# Side-chain swaps in a minibinder for a Paenibacillus lipoprotein

The target is a lipoprotein from Paenibacillus, or possibly one domain of it.

Target sequence: MKKYGLMLGMLLILILSACSQKEELPPYADSLTGSSEVLIRQEEASRTITDEQELSAMIAILNQGKSIEVPEEAQGINPATAKEAVLMHFPKVDLVYIGDGHVLSGLDGTYYEVPQDIEDYLKVK

The binder is a helical miniprotein of 66 residues.

Starting binder sequence: SLEEEILEIIKKQPGVKDPFRLRYIAREYLNENGVSLEEQEKIIDRLWEEYEPYLKEQEKLEELQQ

The two are predicted to dock like this:
């Protein structure tokens, strides 16, 4: 019994290690995990997404974010304050979509590029 | 009130020059107090409406002192 218990414990450790993700996730990914809602806002219009499947799809797209240099459309203006900007108000983090797959993270002020499929979830009307 | 406390904290922070920075600070306290996302947005809007005039007056005073 004793050697079976040790071997089982080592196996469980290996299984947990094998669950690590293969891709580097953006720093905000931990803050998105477990979100039960997100408030999407553009100017004065807003809607709240609470559907689990919709949230999971949004988060999966956002988790593909790769850090980028400040985009050309963000130079000379603060795009997060633009009327066209779309706030994603998650429970633990704000992300701001500024178009063309570009997202400003409220966690660290860094810009990220995500698949433009995210736009399917950002319509407030 | 919590909203008044947050405003006082924001006024004491250096470099709060835009609504995105104000939001970042305010959300930390609003989250700690369990405020709903929808209510947080309303509070943040009110905080900026109240803070922006204060910020502009402080900037004007700094210019006059130069």
């Amino acid at each position: 019994m004793k050697k079976y218990g040790l071997m089982l414990g080592m196996l469980l450790i290996l299984i947990l290690s094998a669950c690590s993700q293969k891709e580097e996730l953006p720093p905000y990914a931990d803050s998105l995990t477990g979100s039960s809602e997100v408030l999407i806002r553009q100017e004065e219009a807003s809607r709240t997404i609470t559907d689990e499947q919709e949230l999971s799809a949004m988060i999966a797209i956002l988790n593909q974010g790769k850090s980028i240099e400040v985009p050309e459309e963000a130079q000379g203006i603060n795009p997060a304050t633009a009327k066209e900007a779309v706030l994603m108000h998650f429970p633990k983090v704000d992300l701001v979509y500024i178009g063309d797959g570009h997202v400003l993270s409220g966690l660290d002020g860094t810009y990220y590029e995500v698949p433009q499929d995210i736009e399917d979830y950002l319509k407030v009307k | 009130s919590l909203e008044e406390e947050i405003l006082e904290i924001i006024k004491k922070q250096p470099g709060v020059k835009d609504p995105f920075r104000l939001r970042y600070i305010a959300r930390e306290y609003l989250n700690e107090n369990g405020v709903s996302l929808e209510e947080q947005e309303k509070i943040i809007d009110r905080l900026w409406e109240e803070y922006e005039p204060y910020l502009k007056e402080q900037e004007k005073l700094e210019e006059l002192q130069q």

The site spans target strands carrying Leu39, Arg41, His89, Asp94 and Leu104, loops carrying Pro91, Lys92 and Gly106, and a helical patch at Ala80 and Thr81. The binder faces it with helices 2 and 3.

Every structure here is predicted, and every verdict on binding is computed from those structures, not measured. Each mutant is made from, and compared with, the working design, meaning the best one so far.

## L37D

What does L37D, in binder helix 3, do to predicted binding?

Result: Predicted binding is weaker. Leu37 rests against the target's Glu37, His89, Phe90 and Pro91, whereas the mutant cannot be placed reliably. Aspartate probably gives up nonpolar contact while bringing negative charge near the target's Glu37. Leucine stays.

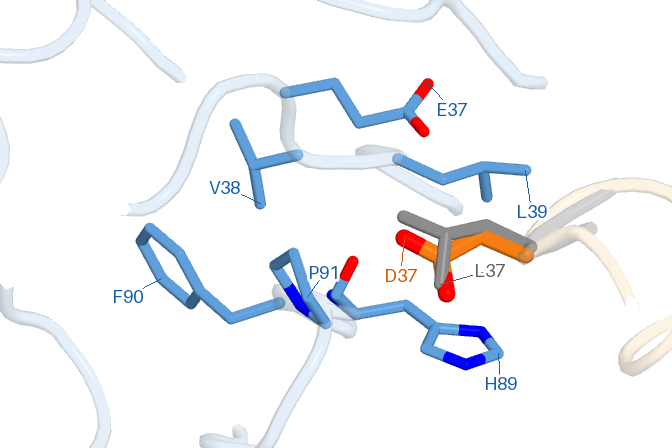
L37D laid onto the earlier pose near target Glu37, His89 and Pro91, with the old side chain gray, the new one orange and target residues blue. Only one of the repeated predictions is pictured each time, with dashes for its possible hydrogen bonds; some don't hold up in repeat predictions, and the text doesn't count them.

## E5K, F20M, N31D and E41L

How does a mutant with E5K, F20M, N31D and E41L, spread over three helices, compare?

Result: Predicted binding is about the same, so none is kept. Binder position 5 makes no steady contact either way. Met20 keeps phenylalanine's packing on target Val96, Leu104 and Gly106, trading Ala80 for Asp94. Asp31 loses asparagine's hydrogen bond to the target's Pro91 backbone. Leu41 gives up glutamate's salt bridge to target Arg41 and hydrogen bond to His89, but still lies against Leu39 and His89. Gains and losses may cancel.

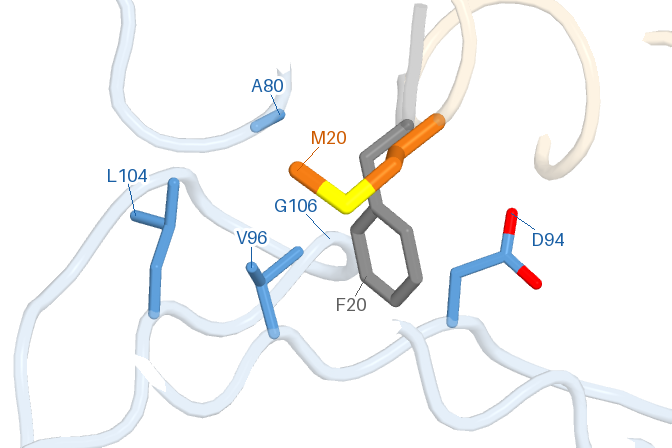
F20M near target Val96, Leu104 and Gly106, with the old binder laid onto the new pose.

## Y24M

What follows from Y24M in helix 2?

Result: The mutant comes out ahead in the prediction and becomes the working design. Tyr24 only grazes the target's Gly106 and Leu107, while Met24 settles against Gly106. Glycine leaves its backbone exposed, and a flexible side chain may fit there better than a ring. Binder Asp18 also gains a hydrogen bond to target Asn78.

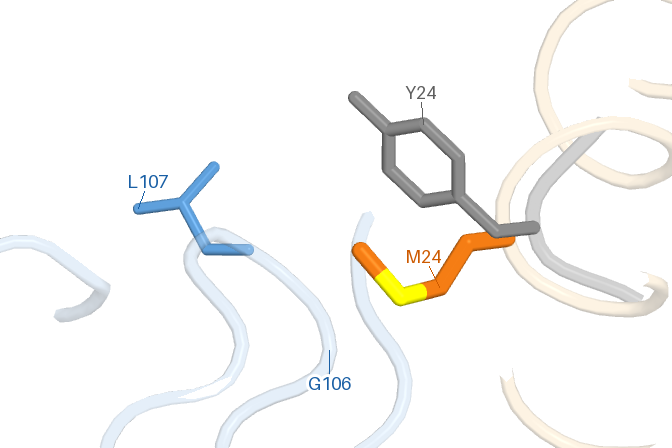
Y24M beside target Gly106 and Leu107.

## R23H

How does R23H, in helix 2, fare?

Result: It is a poorer predicted binder, and arginine stays. Arg23 lies against target Leu87 and forms a salt bridge with Asp94, despite the like charge of target Arg41 nearby. The mutant has no dependable pose. Shorter and mostly neutral, histidine probably cannot replace that reach and charge.

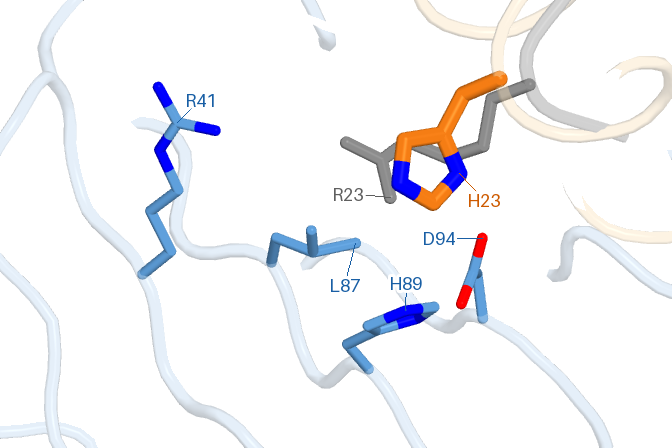
R23H with target Arg41, Leu87, His89 and Asp94.

## L37K

What happens with L37K in helix 3?

Result: Predicted binding is much weaker, and the swap is dropped. Leucine's packing around target His89 and Pro91 gives way to an uncertain placement. Lysine might seem a partner for the target's Glu37, but with aspartate also unfavorable, this spot appears to prefer an uncharged side chain.

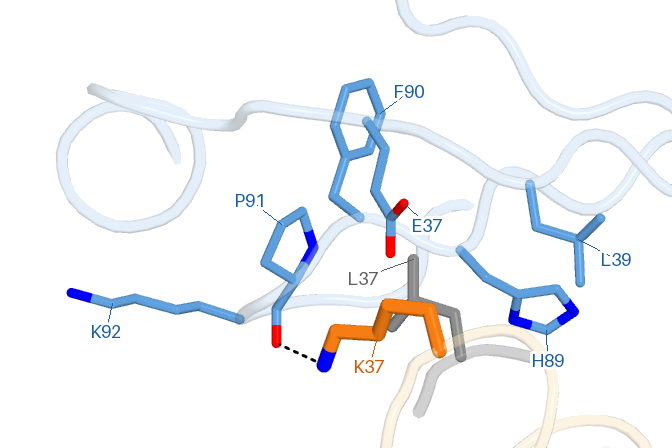
L37K near target Glu37, His89, Phe90 and Pro91.

## L37Y

Where does L37Y leave the design?

Result: The mutant falls far behind in the prediction, so leucine remains. The model finds no convincing arrangement with tyrosine. Its large, rigid ring may not fit where leucine meets target His89 and Pro91, suggesting that shape matters as well as charge.

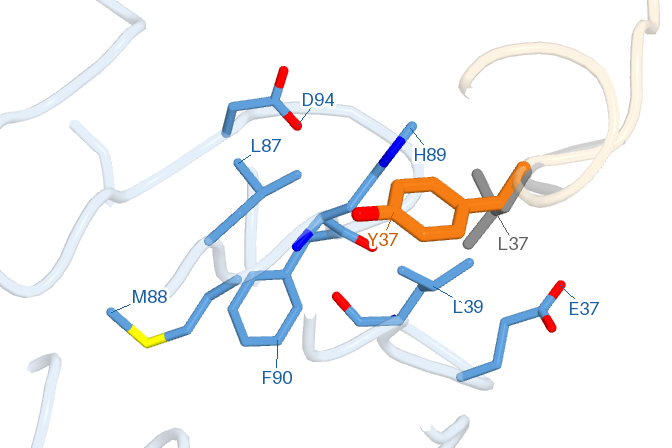
L37Y laid onto the earlier pose near target Leu39, His89 and Phe90.

## R27H

What is the effect of R27H in helix 2?

Result: Predicted binding is much stronger, and this becomes the working design. Like arginine, His27 packs against target His89 and Asp94 and hydrogen-bonds to His89 and the backbone of Phe90 and Pro91. It replaces the Asp94 salt bridge with a hydrogen bond and adds packing on Val93. A compact ring may satisfy these polar partners more snugly. Nearby, binder Leu37 shifts from target Phe90 to Leu39, and binder Gln40 now leans on His89.

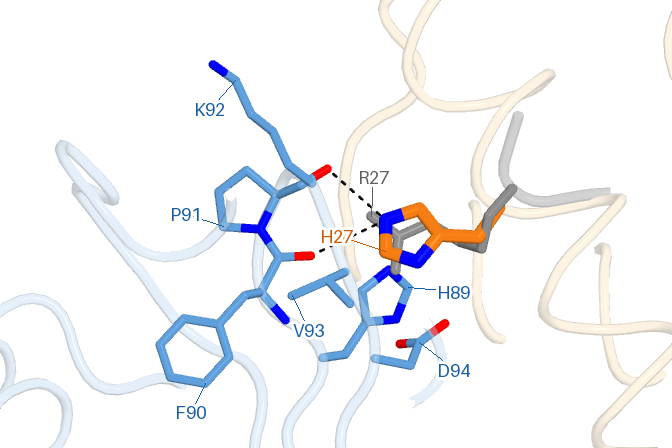
R27H among target His89, Phe90, Pro91, Val93 and Asp94.

## N31Q, L37H, E41D and D45R

What comes of combining N31Q in helix 2 with L37H, E41D and D45R in helix 3?

Result: By the model, this mutant is far less likely to bind, and it is set aside. No reliable pose emerges. The swaps disturb Asn31's bond to the target's Pro91 backbone, Leu37's packing, and the salt bridges from binder Glu41 and Asp45 to target Arg41. No single swap can be blamed.

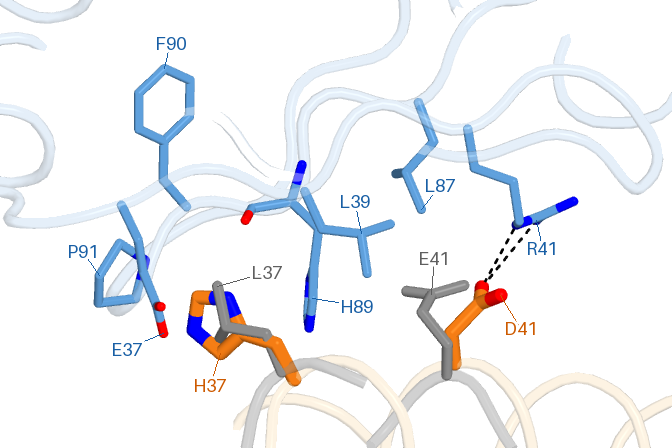
L37H and E41D near target Leu39, Arg41 and His89.

## L37K with His27 present

How does L37K fare now that the binder carries His27?

Result: Predicted binding is again much weaker, and leucine is retained. Leu37 in the working design touches target Glu37, Leu39 and His89, while the lysine mutant cannot be docked with confidence. A charged tip still seems ill suited to this patch.

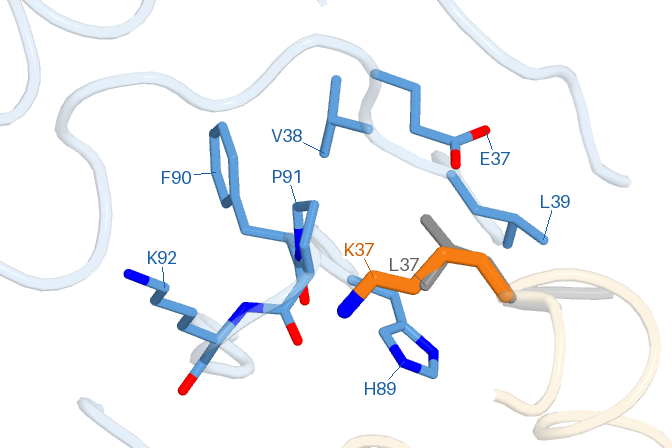
L37K laid onto the earlier pose near target Glu37, Leu39 and His89.

## E41N

What does E41N, in helix 3, do?

Result: The mutant is a much poorer predicted binder, so glutamate stays. Binder Glu41 packs on target Leu39 and His89, hydrogen-bonds to His89 and pairs with Arg41. Asn41 touches Leu39 and Arg41 but loses the salt bridge and its hold on His89, and binder His27 also loses its bond to His89. Since Leu41 was tolerated in an earlier combination, lost contact with His89 may matter more than lost charge.

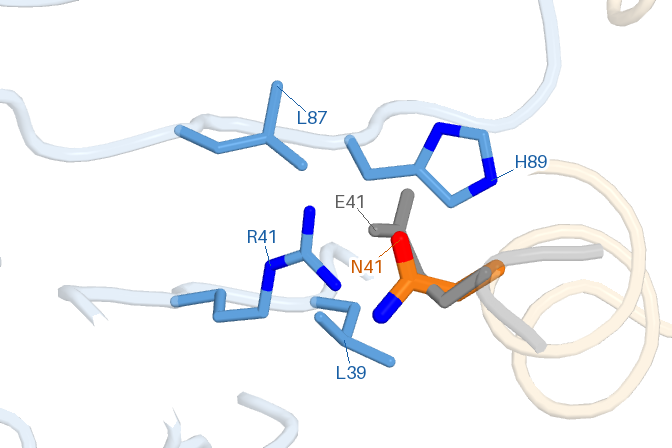
E41N with target Leu39, Arg41 and His89.

## F20A, H27M, L37Y and E38A

How do F20A and H27M in helix 2 fare together with L37Y and E38A in helix 3?

Result: They come out far behind in the prediction, and all are discarded. The binder's position becomes uncertain. Ala20 lacks the ring that covered target Val96 and Leu104, and Met27 cannot reproduce histidine's hydrogen bonds. Binder Glu38 only brushed target Leu39. L37Y was already damaging alone, so the cost of the others is unknown.

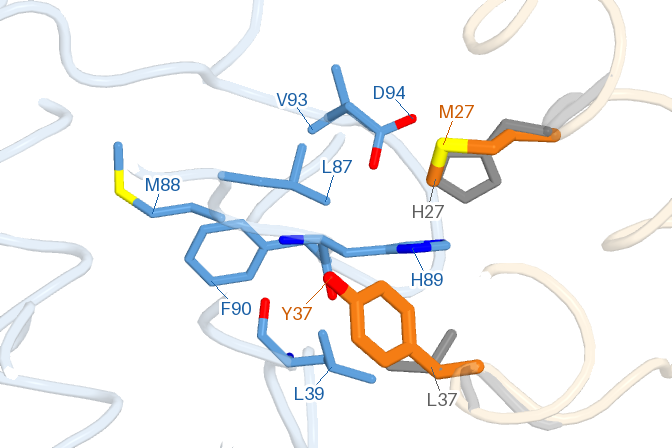
H27M and L37Y laid onto the earlier pose near target Leu39, His89 and Asp94.

## P19E, R21D, N31D and S36D

What happens with P19E, R21D and N31D in helix 2, plus S36D in the following loop?

Result: Predicted binding is stronger, and all four enter the working design. Asp31 trades asparagine's bond to the target's Pro91 backbone for packing and a salt bridge with Lys92. Glu19 has less contact with target Thr81 than proline did, while binder Asp18 now rests on it. Binder positions 21 and 36 have no steady contact before or after. The Lys92 pairing is a plausible contributor, but it is not isolated, and it was absent from the earlier N31D mutant.

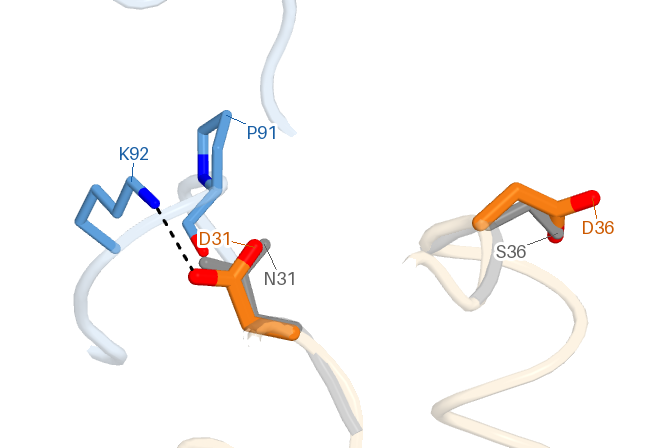
N31D and S36D, shown with target Pro91 and Lys92.

## D18H, R23Q, D31I and L37F

How does the design respond to D18H in a loop, R23Q and D31I in helix 2, and L37F in helix 3?

Result: The model rates it far less likely to bind, and nothing carries forward. It has no trustworthy pose. The swaps remove the side chains that bonded to target Asn78, Asp94 and Lys92, and put a ring in place of binder Leu37. Any of these could contribute.

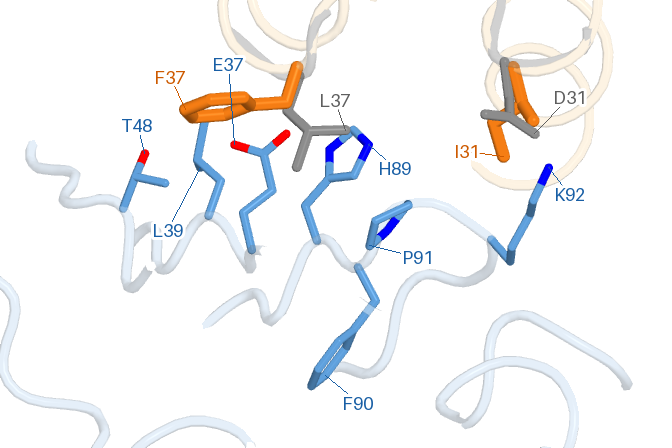
L37F and D31I laid onto the earlier pose near target His89, Pro91 and Lys92.

## L37G

What is the outcome of L37G?

Result: Predicted binding is much weaker, and leucine stays. Gly37 scarcely reaches target Glu37, Leu39 and His89 and loses Pro91, while binder His27 loses its hydrogen bond to His89. Leucine appears to fill a space that helps seat its neighbors, and glycine may also loosen the helix.

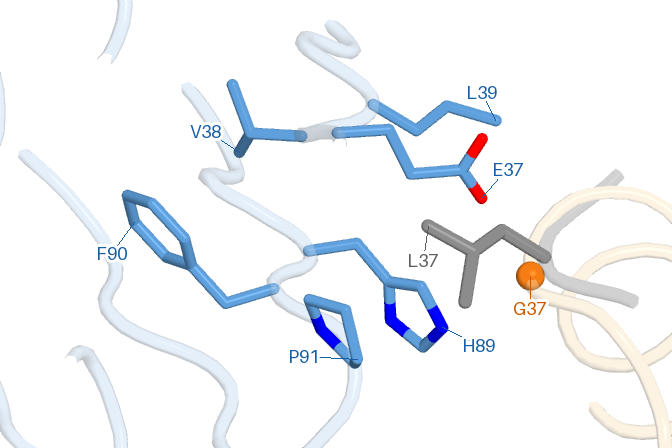
L37G near target Glu37, Leu39, His89 and Pro91.

## H27A

How does H27A compare with the working design?

Result: It is a far poorer predicted binder and is not kept. Ala27 just skims target His89 and Asp94, with none of histidine's hydrogen bonds. Binder Asp31 also loses its salt bridge to target Lys92. A methyl group seems too small and too nonpolar for a spot that both arginine and histidine could bridge.

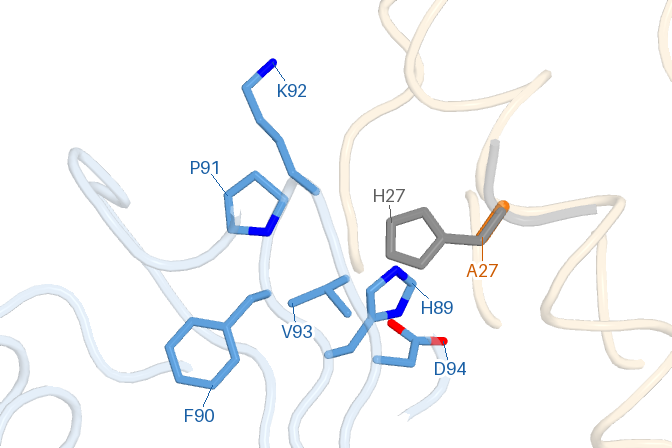
H27A among target His89, Phe90, Pro91 and Asp94.

## E41A

What does the model make of E41A?

Result: The mutant lands far behind in the prediction, so glutamate remains. Ala41 makes only glancing contact with target Leu39 and His89 and cannot pair with Arg41. Binder His27 loses its bond to His89 and Gln40 its packing there, which again suggests that position 41 supports the contacts around that histidine.

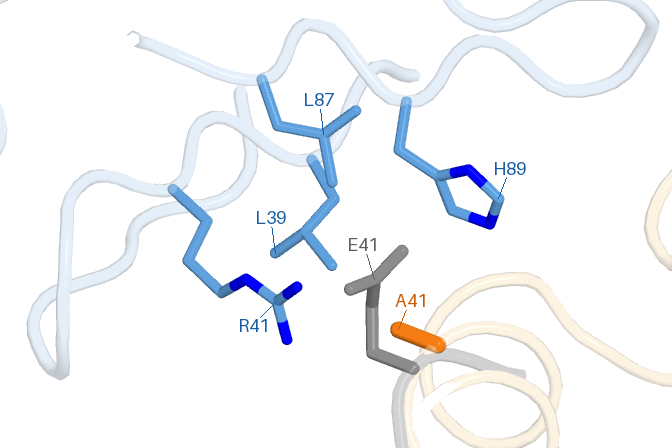
E41A with target Leu39, Arg41 and His89.

## M24H

What results from M24H in helix 2?

Result: Predicted binding is much weaker, and methionine is retained. Where Met24 packed on target Gly106, His24 hydrogen-bonds to its backbone and touches Leu107. Meanwhile, binder Asp18 loses packing on target Thr81, and binder Asp31 on Lys92. The contacts do not readily explain so large a drop, though, as with tyrosine, a ring may sit awkwardly here.

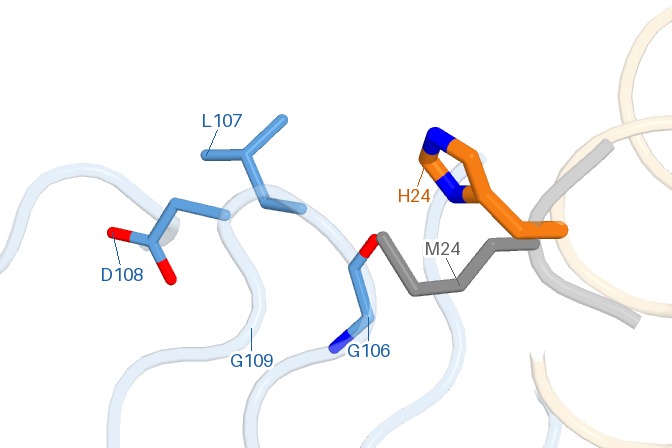
M24H beside target Gly106 and Leu107.

## E41I

How does E41I fare?

Result: By the model, it is much less likely to bind, and the swap is dropped. Ile41 keeps none of glutamate's contacts steadily. Binder Leu37 also leaves target Leu39, and binder Gln40 stops packing on His89. Isoleucine branches close to the backbone and may fail to lie across His89 as glutamate and leucine do.

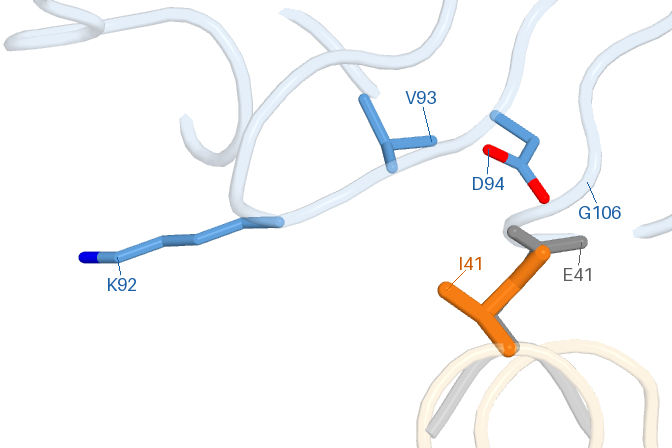
E41I with the old binder laid onto the new pose, showing target Lys92, Val93, Asp94 and Gly106.

## E19P

What does E19P, which restores the original residue in helix 2, do?

Result: The prediction is essentially unchanged, so Glu19 stays. Pro19 rests on target Thr81, which glutamate hardly touches, and binder Glu38 gains contact with target Leu39. These contacts seem to matter little, and P19E is unlikely to explain the earlier gain from four swaps.

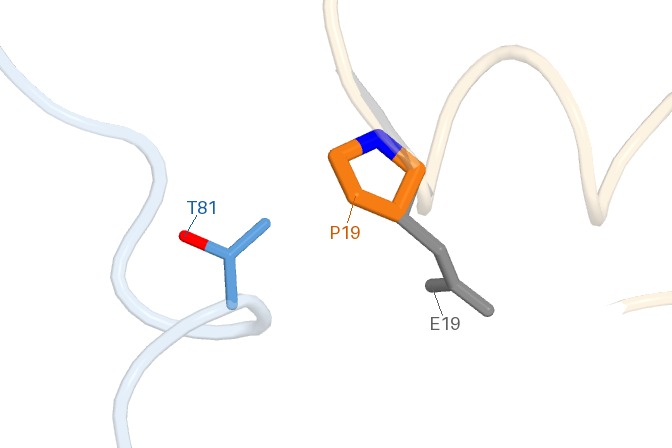
E19P beside target Thr81.

## The final design

The best design carries Y24M, R27H, P19E, R21D, N31D and S36D. Its predicted binding is far stronger than that of the start, and its interface is modelled with confidence.

Final binder sequence: SLEEEILEIIKKQPGVKDEFDLRMIAHEYLDENGVDLEEQEKIIDRLWEEYEPYLKEQEKLEELQQ

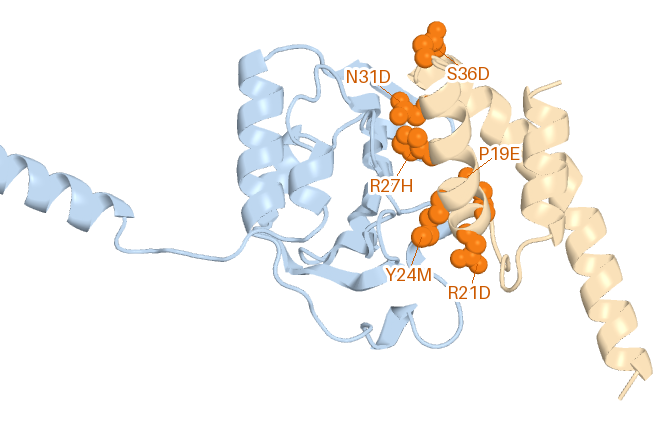
The final complex, with the target pale blue, the binder pale orange and side chains that differ from the start as orange spheres.

## What this target wants from a binder

The predictions favor a close fit around target His89, carried by binder positions 27, 37 and 41. At 27 they favor histidine, which bonds to target His89, Asp94 and the nearby backbone. At 37 they favor leucine, with charged residues, tyrosine and glycine all falling behind. At 41 they favor a side chain that lies across target Leu39 and His89. Glutamate does so while pairing with Arg41, and leucine was tolerated in one early combination.

Along helix 2, the predictions favor arginine at 23 reaching target Asp94, and flexible methionine at 24 against Gly106. The final binder also covers target Val96 and Leu104 with Phe20 and pairs Asp31 with Lys92, while its Asp18, Gln40 and Asp45 meet target Asn78, His89 and Arg41 respectively. None of these five was tested alone. Position 19 accepts proline or glutamate.

The predictions argue against histidine at binder position 23, rings at 24, alanine at 27, and asparagine, alanine or isoleucine at 41.